The binding site on YheE, a Bacillaceae protein, poses a mixed chemical problem. It offers aromatic and aliphatic surface to cover, but that surface is interspersed with charges of both signs, which are costly to bury without a partner. The binder is a nanobody, numbered sequentially along its chain. Every structure and outcome here is inferred by computation, and none is measured.

Target sequence: MFSHFQYKSVGLKARKPKWEISFFYQGSYYRALYLHDGQFDWFEPAPPESEQEKLQSQIHELMLFHVYEK

Starting nanobody: EVQLVESGGGTVQPGGSLRLSCEVSGTTRPIVVMGWDRQAPGKQRELVATIWNDGSIDYADSVKGRFAISRDKDKNTVYLEMNNLKPEDTAVYYCDVWLFRRSRYRLDDSWGQGTQVTVSS

A model of the two together, with the target as the first chain:
């Protein structure tokens, strides 16, 4: 289970909208760009590949709730 | 289908002002980002101003302090107040919106046909 989810829009310089997101998971801090097409661009360190699908699914629901359907 | 209707363009003298409007209709999809691009003759299209659904606003450096973006959520309309206009502001201005597509967790853009702004002595 992850916690302390944060999100911030990336400014005008990018032609396509994106957000910088961050959270804690199992004692580690992770950051990514959440792209306009729903894909993730993870900063280092990235979560283990085996866990990324689950984490991404949960983050999609958070983006829907906090950003897209606001 | 999504329709974007820009208005408010025209010809003004240097130092003049114009107010652009863009009304978005034909959709119930959430509009996450609205903004204005412009394209001058022989140049690439550039971002001018954006307003996000959380109220965040960004401007290109070349227009800061002179242009103001705003929106009316009830009318799905975005505005661009352009003050102290300069010849380099001459361009076709396009309304640009990003709409949420729930089934894919993605945003799609739509653009209007553009409105001409000409600043000449």
């Amino acid at each position: 289970m992850f916690s302390h989810f944060q999100y911030k829009s990336v400014g005008l310089k990018a032609r396509k909208p994106k957000w910088e997101i961050s959270f804690f998971y199992q004692g580690s801090y992770y950051r990514a760009l959440y792209l306009h097409d729903g894909q993730f661009d993870w900063f280092e360190p990235a979560p283990p590949e085996s866990e990324q699908e689950k984490l991404q699914s949960q983050i999609h629901e958070l983006m829907l709730f906090h950003v897209y359907e606001k | 289908e999504v329709q974007l209707v820009e208005s408010g363009g025209g010809t003004v003298q240097p130092g003049g002002s114009l107010r652009l409007s863009c009304e978005v209709s034909g959709t119930t999809r959430p509009i996450v980002v609205m903004g204005w691009d412009r394209q001058a003759p022989g140049k690439q299209r550039e971002l001018v101003a954006t307003i996000w659904n959380d109220g965040s606003i960004d401007y290109a450096d070349s227009v800061k302090g002179r242009f103001a973006i705003s929106r009316d959520k009830d009318k799905n309309t975005v505005y661009l107040e352009m003050n102290n206009l300069k010849p380099e502001d001459t361009a076709v201005y396009y309304c640009d919106v990003w709409l949420f597509r729930r089934s894919r967790y993605r945003l799609d853009d739509s653009w209007g046909q553009g409105t001409q702004v000409t600043v000449s002595s």

Initially, the binder's CDR3 lies against the target's P17, W19, H36 and the helical residues H60, L64 and Y68. CDR2 meets the target's S9 to L12 stretch and W19, while framework residues approach its R15.

## Variant 1

T50Y in CDR2 and L107A in CDR3 make predicted binding much weaker. The binder's T50 originally rests on the target's L12, and L107 covers the target's P17, W19, H36 and Y68. No reliable pose emerges, so either crowding from tyrosine or a cavity left by alanine could be responsible.

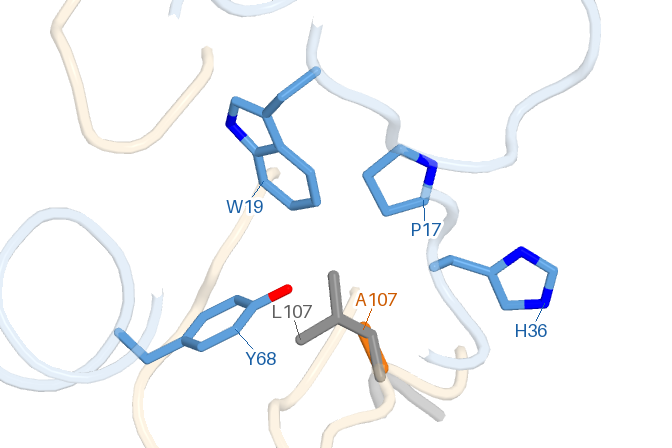
L107A beside the target's P17, W19, H36 and Y68, with the old side chain gray, the new one orange and target residues blue. These views use one predicted model apiece and draw its polar contacts as dashes; the text goes by what most predictions agree on, which may be fewer bonds.

## Variant 2

F100T and L107G, both in CDR3, are predicted to impair binding severely. The binder's F100 normally lies against the target's L64 and Y68, so the pair strips two large hydrophobic groups from neighboring patches. The complex again cannot be modelled confidently.

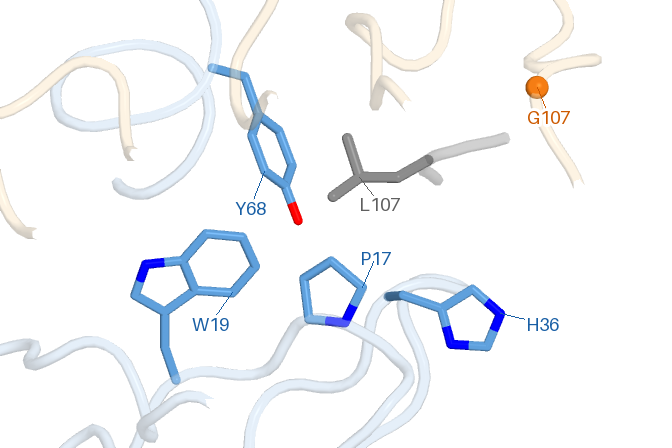
L107G, overlaid on the earlier pose, with the target's P17, W19, H36 and Y68.

## Variant 3

The CDR3 mutations R102H and R106G are expected to hurt. Histidine, shorter and mostly neutral, loses the salt bridge from the binder's R102 to the target's E69. Glycine only grazes the target's D37, where R106 packed, and may loosen the loop: a backbone hydrogen bond from binder residue 105 to the target's G38 also disappears.

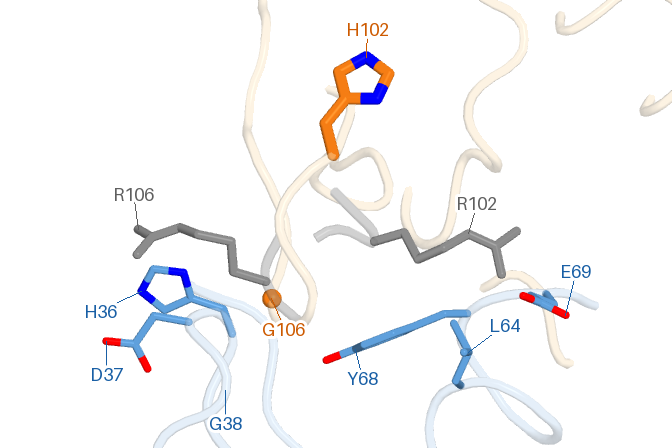
R102H and R106G with the target's H36, D37, G38, L64, Y68 and E69.

## Variant 4

With W52Q in CDR2 and Y105F in CDR3, predicted binding is stronger. Glutamine replaces tryptophan's packing on the target's S9, P17 and W19 with hydrogen bonds to S9 and W19, still lying against the latter. Phenylalanine stays on the target's H60 and L64 but gives up hydrogen bonds to E61 and G38. The binder's R106 also gains a hydrogen bond to the target's H36. Credit cannot be divided, and both mutations carry forward.

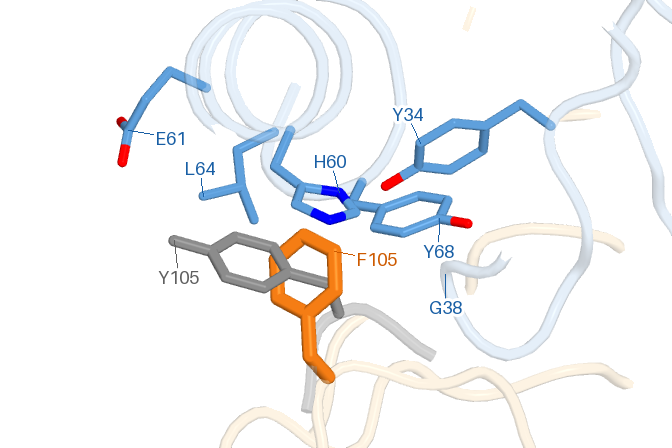
Y105F with the target's Y34, G38, H60, E61, L64 and Y68.

## Variant 5

S56K in CDR2 and R101D in CDR3 are predicted to improve binding. Neither original residue has a lasting contact, and afterward the lysine merely brushes the target's S9. Nearby, the binder's D54 gains a hydrogen bond to the target's Y7, while Q52 loses its bond to S9. The effect may be indirect, as the contacts offer no clear explanation. This becomes the best design so far.

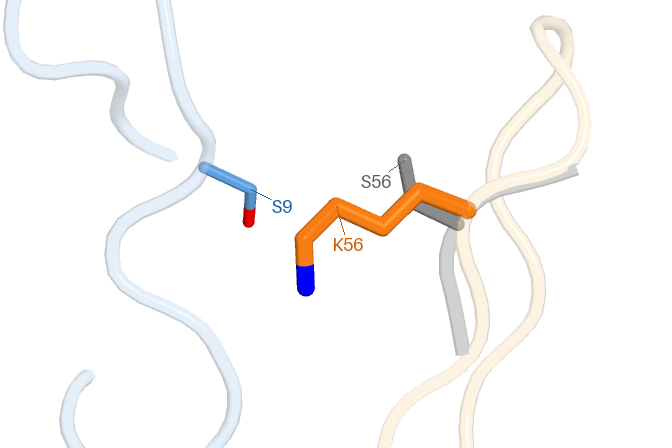
S56K with the target's S9.

## Variant 6

Combining D58K in CDR2 with W98F in CDR3 is predicted to diminish binding sharply. Lysine reverses the charge and keeps contact with the target's G11 but not L12. The smaller ring at binder position 98 retains the target's P17 but loses K16, suggesting that tryptophan's breadth helps span this loop.

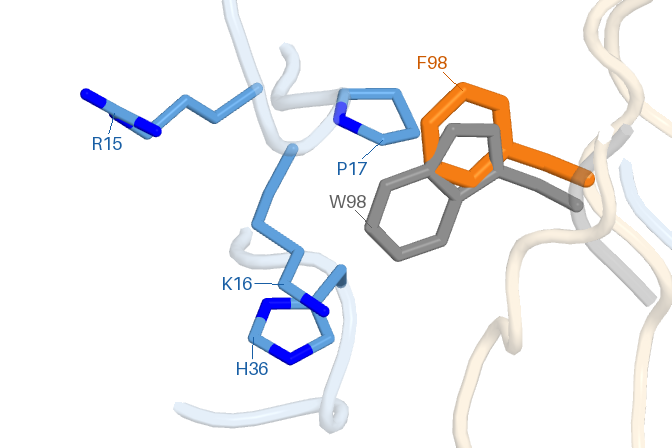
W98F with the target's R15, K16, P17 and H36.

## Variant 7

Predicted binding is weaker with D54E in CDR2 and R102L in CDR3. The longer glutamate still touches the target's K70 but loses the hydrogen bond to Y7, and leucine cannot pair with the target's E69. The binder's Q52 also leaves the target's W19 for S9.

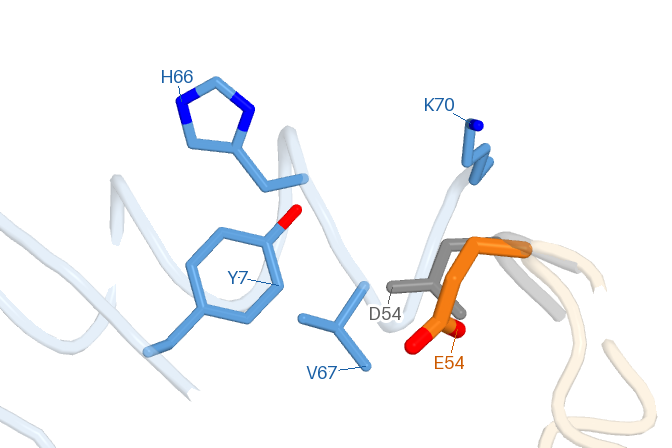
D54E with the target's Y7, H66, V67 and K70.

## Variant 8

V32S in CDR1 plus R102K in CDR3 is expected to hurt considerably. Serine adds a hydrogen bond to the backbone of the target's Y68 but loses valine's packing on W19. Lysine preserves the positive charge yet scarcely reaches the target's E69, so arginine's length and forked tip may matter.

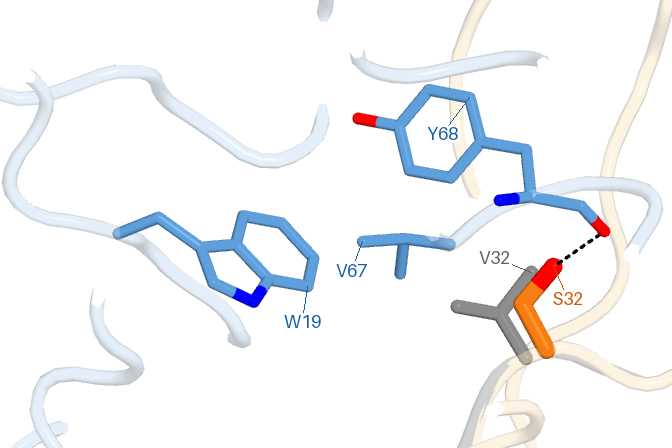
V32S with the target's W19, V67 and Y68.

## Variant 9

Q52E in CDR2 and F105L in CDR3 leave predicted binding far weaker. Glutamate bonds to the target's S9, abandoning W19 and V67. Leucine loses the packing that phenylalanine makes on the target's H60 and L64, and only skims D37 and G38. Hydrophobic character alone seems insufficient without the ring's reach.

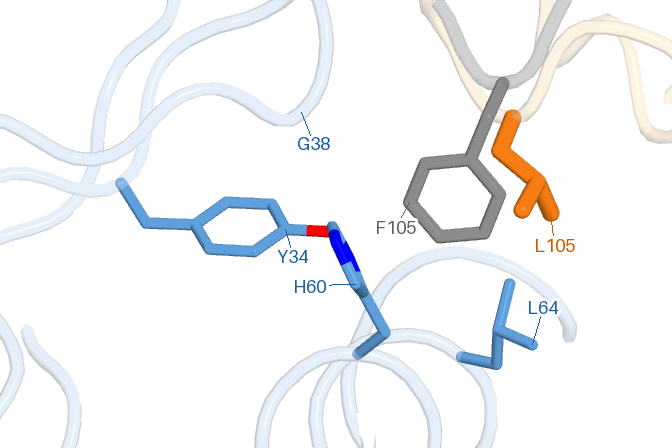
F105L with the target's Y34, G38, H60 and L64.

## Variant 10

N53Q in CDR2 and L107F in CDR3 are predicted to impair binding greatly. Glutamine keeps asparagine's hydrogen bond to the target's V67 backbone but loses the one to K70. Phenylalanine no longer touches the target's Y68. The pose shifts and the binder's L47 and T50 leave the target's L12, perhaps because the larger side chains do not fit.

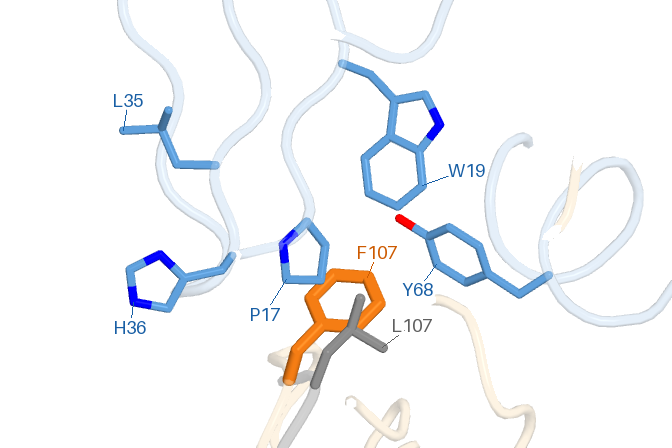
L107F with the target's P17, W19, L35, H36 and Y68.

## Variant 11

Two CDR3 mutations, D101T and D109E, are predicted to boost binding. Binder position 101 has no stable contact before or after. At 109, an extra methylene lets glutamate form a salt bridge with the target's R15, which aspartate did not make. That is the likelier explanation, although it is not isolated. Both changes enter the best design so far.

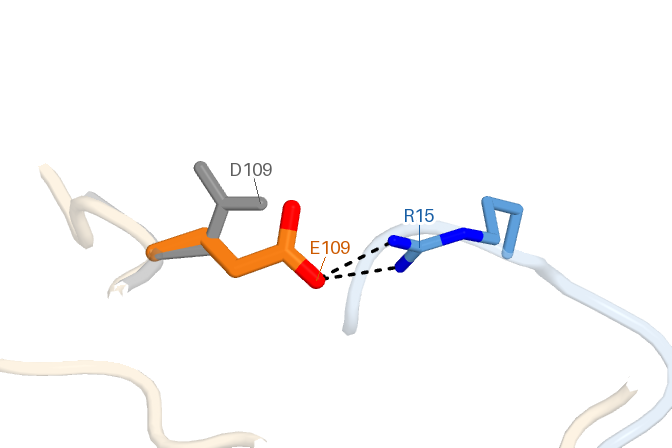
D109E with the target's R15.

## Variant 12

Predicted binding is much weaker after F100H and E109I in CDR3. The smaller, more polar histidine keeps the target's Y68 but loses phenylalanine's contacts with L64 and E69. Isoleucine removes the new salt bridge to the target's R15, so two separate patches suffer together.

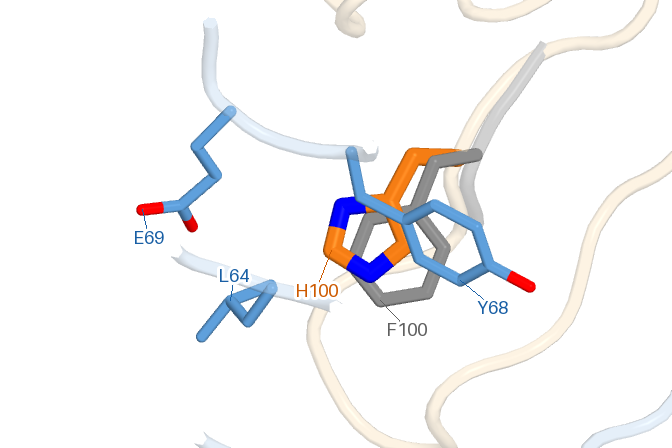
F100H with the target's L64, Y68 and E69.

## Variant 13

W98F and L107I, both in CDR3, are expected to hurt badly. Phenylalanine holds the target's K16 and P17 but loses H36. Isoleucine retains all of leucine's partners, so the contacts only partly explain so large a drop. Its earlier branching may alter the fit.

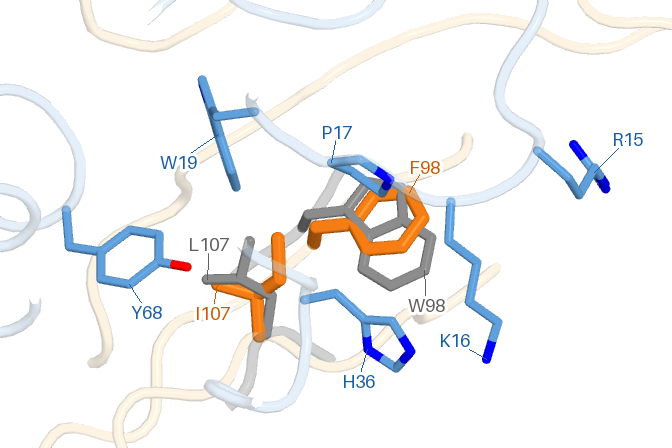
W98F and L107I with the target's R15, K16, P17, W19, H36 and Y68.

## Variant 14

The CDR3 pair R102S and L107N is predicted to diminish binding drastically. No dependable pose results. Serine presumably cannot replace the salt bridge to the target's E69, and asparagine would put a polar amide where leucine covers the target's P17, W19 and Y68.

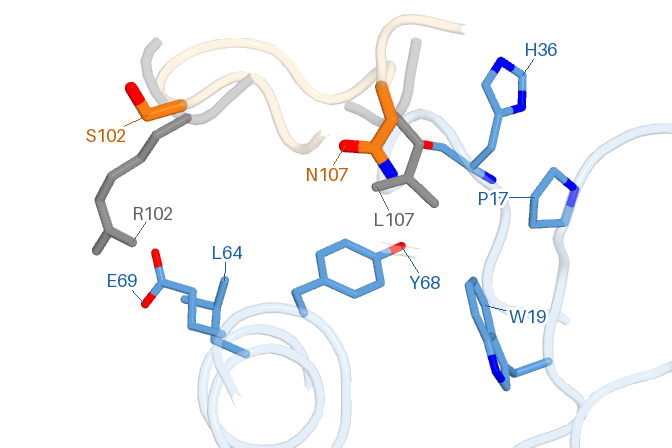
R102S and L107N, overlaid on the earlier pose, with the target's P17, W19, H36, L64, Y68 and E69.

## Variant 15

D96W and F100T in CDR3 give far weaker predicted binding. Tryptophan replaces aspartate's salt bridge to the target's R15 with a glancing contact. Threonine keeps only the target's Y68, losing L64 and E69. A new salt bridge from the binder's R104 to the target's E61 apparently cannot compensate.

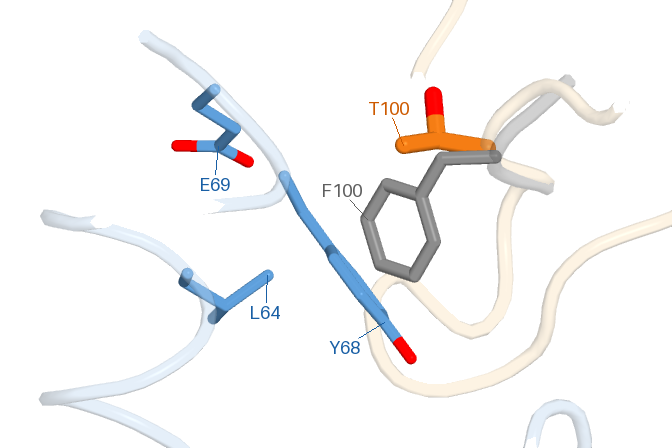
F100T with the target's L64, Y68 and E69.

## Variant 16

With F100Y and R106V in CDR3, predicted binding is essentially unchanged. Tyrosine preserves the ring's contacts with the target's L64, Y68 and E69. Valine still packs on the target's D37, though arginine's hydrogen bond to H36 is gone. Both seem tolerated, unless their effects cancel, and neither is kept.

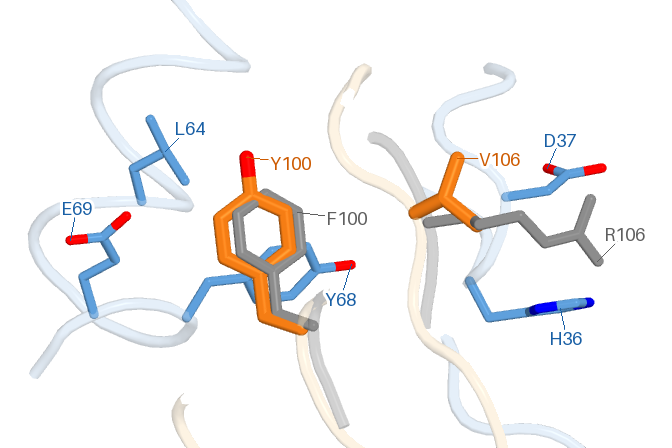
F100Y and R106V with the target's H36, D37, L64, Y68 and E69.

## Variant 17

Y59Q in CDR2 and F105T in CDR3 are predicted to impair binding heavily. The binder's Y59 only grazes the target's L12, whereas F105 covers the target's G38, H60 and L64. Losing that ring is the more plausible cause, but the pose is too uncertain to tell.

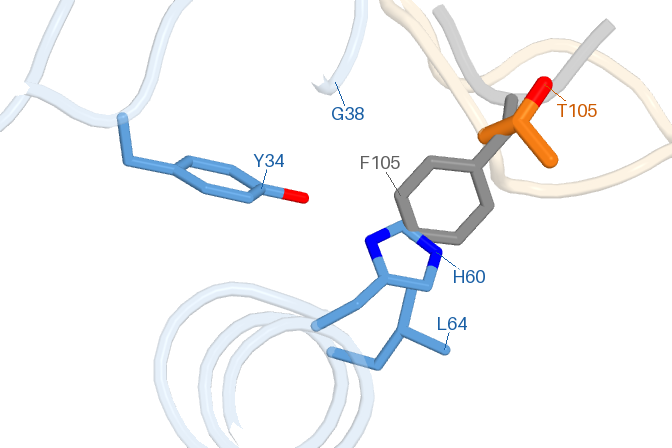
F105T with the target's Y34, G38, H60 and L64.

## Variant 18

R106S with L107I in CDR3 makes predicted binding weaker. Serine stays against the target's D37 but loses the hydrogen bond to H36, while isoleucine again keeps leucine's partners. Elsewhere, the binder's D54 loses its bond to the target's Y7. The drop is milder than in variant 13, hinting that W98F contributed there.

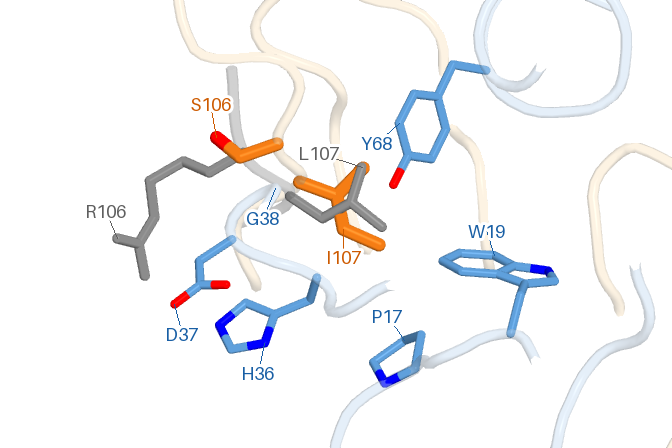
R106S and L107I with the target's P17, W19, H36, D37, G38 and Y68.

## What this target wants

The best design overall is variant 11, carrying W52Q, S56K, R101T, Y105F and D109E. Its interface is modelled confidently, and its predicted binding is much stronger than the starting design's.

Final nanobody: EVQLVESGGGTVQPGGSLRLSCEVSGTTRPIVVMGWDRQAPGKQRELVATIQNDGKIDYADSVKGRFAISRDKDKNTVYLEMNNLKPEDTAVYYCDVWLFTRSRFRLDESWGQGTQVTVSS

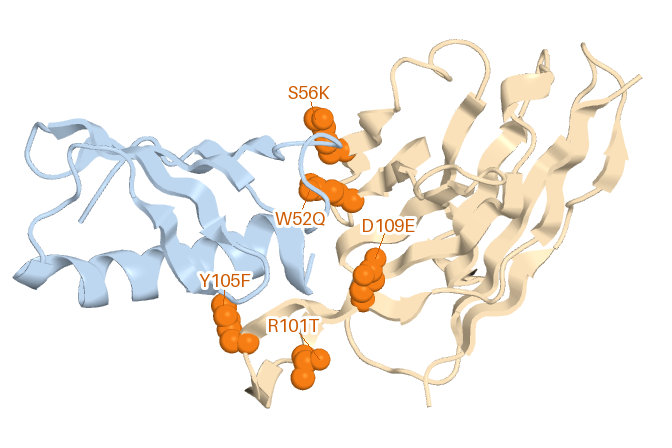
The final complex, with the target pale blue, the binder pale orange and side chains that differ from the start as orange spheres.

Because every variant pairs two mutations, preferences at single positions remain inferences. The predictions favor a hydrophobic CDR3 center: leucine at binder position 107 against the target's P17, W19, H36 and Y68, and tryptophan at 98 across K16, P17 and H36. Along the target's H60, L64 and Y68, they favor phenylalanine at binder position 105 and phenylalanine or tyrosine at 100.

Around that center, they favor polar groups of the right length. The binder's R102 pairs with the target's E69, and its D96 and E109 with the target's R15. In CDR2, Q52, N53 and D54 hydrogen bond to the target's W19, the V67 and K70 backbone, and Y7, respectively. Binder positions 101 and 106 appear more flexible in what they accept.

The predictions argue against shrinking the central aromatic residues, replacing L107 or removing those salt bridges. Even conservative swaps, such as leucine to isoleucine or arginine to lysine, appear only in variants with weaker predicted binding.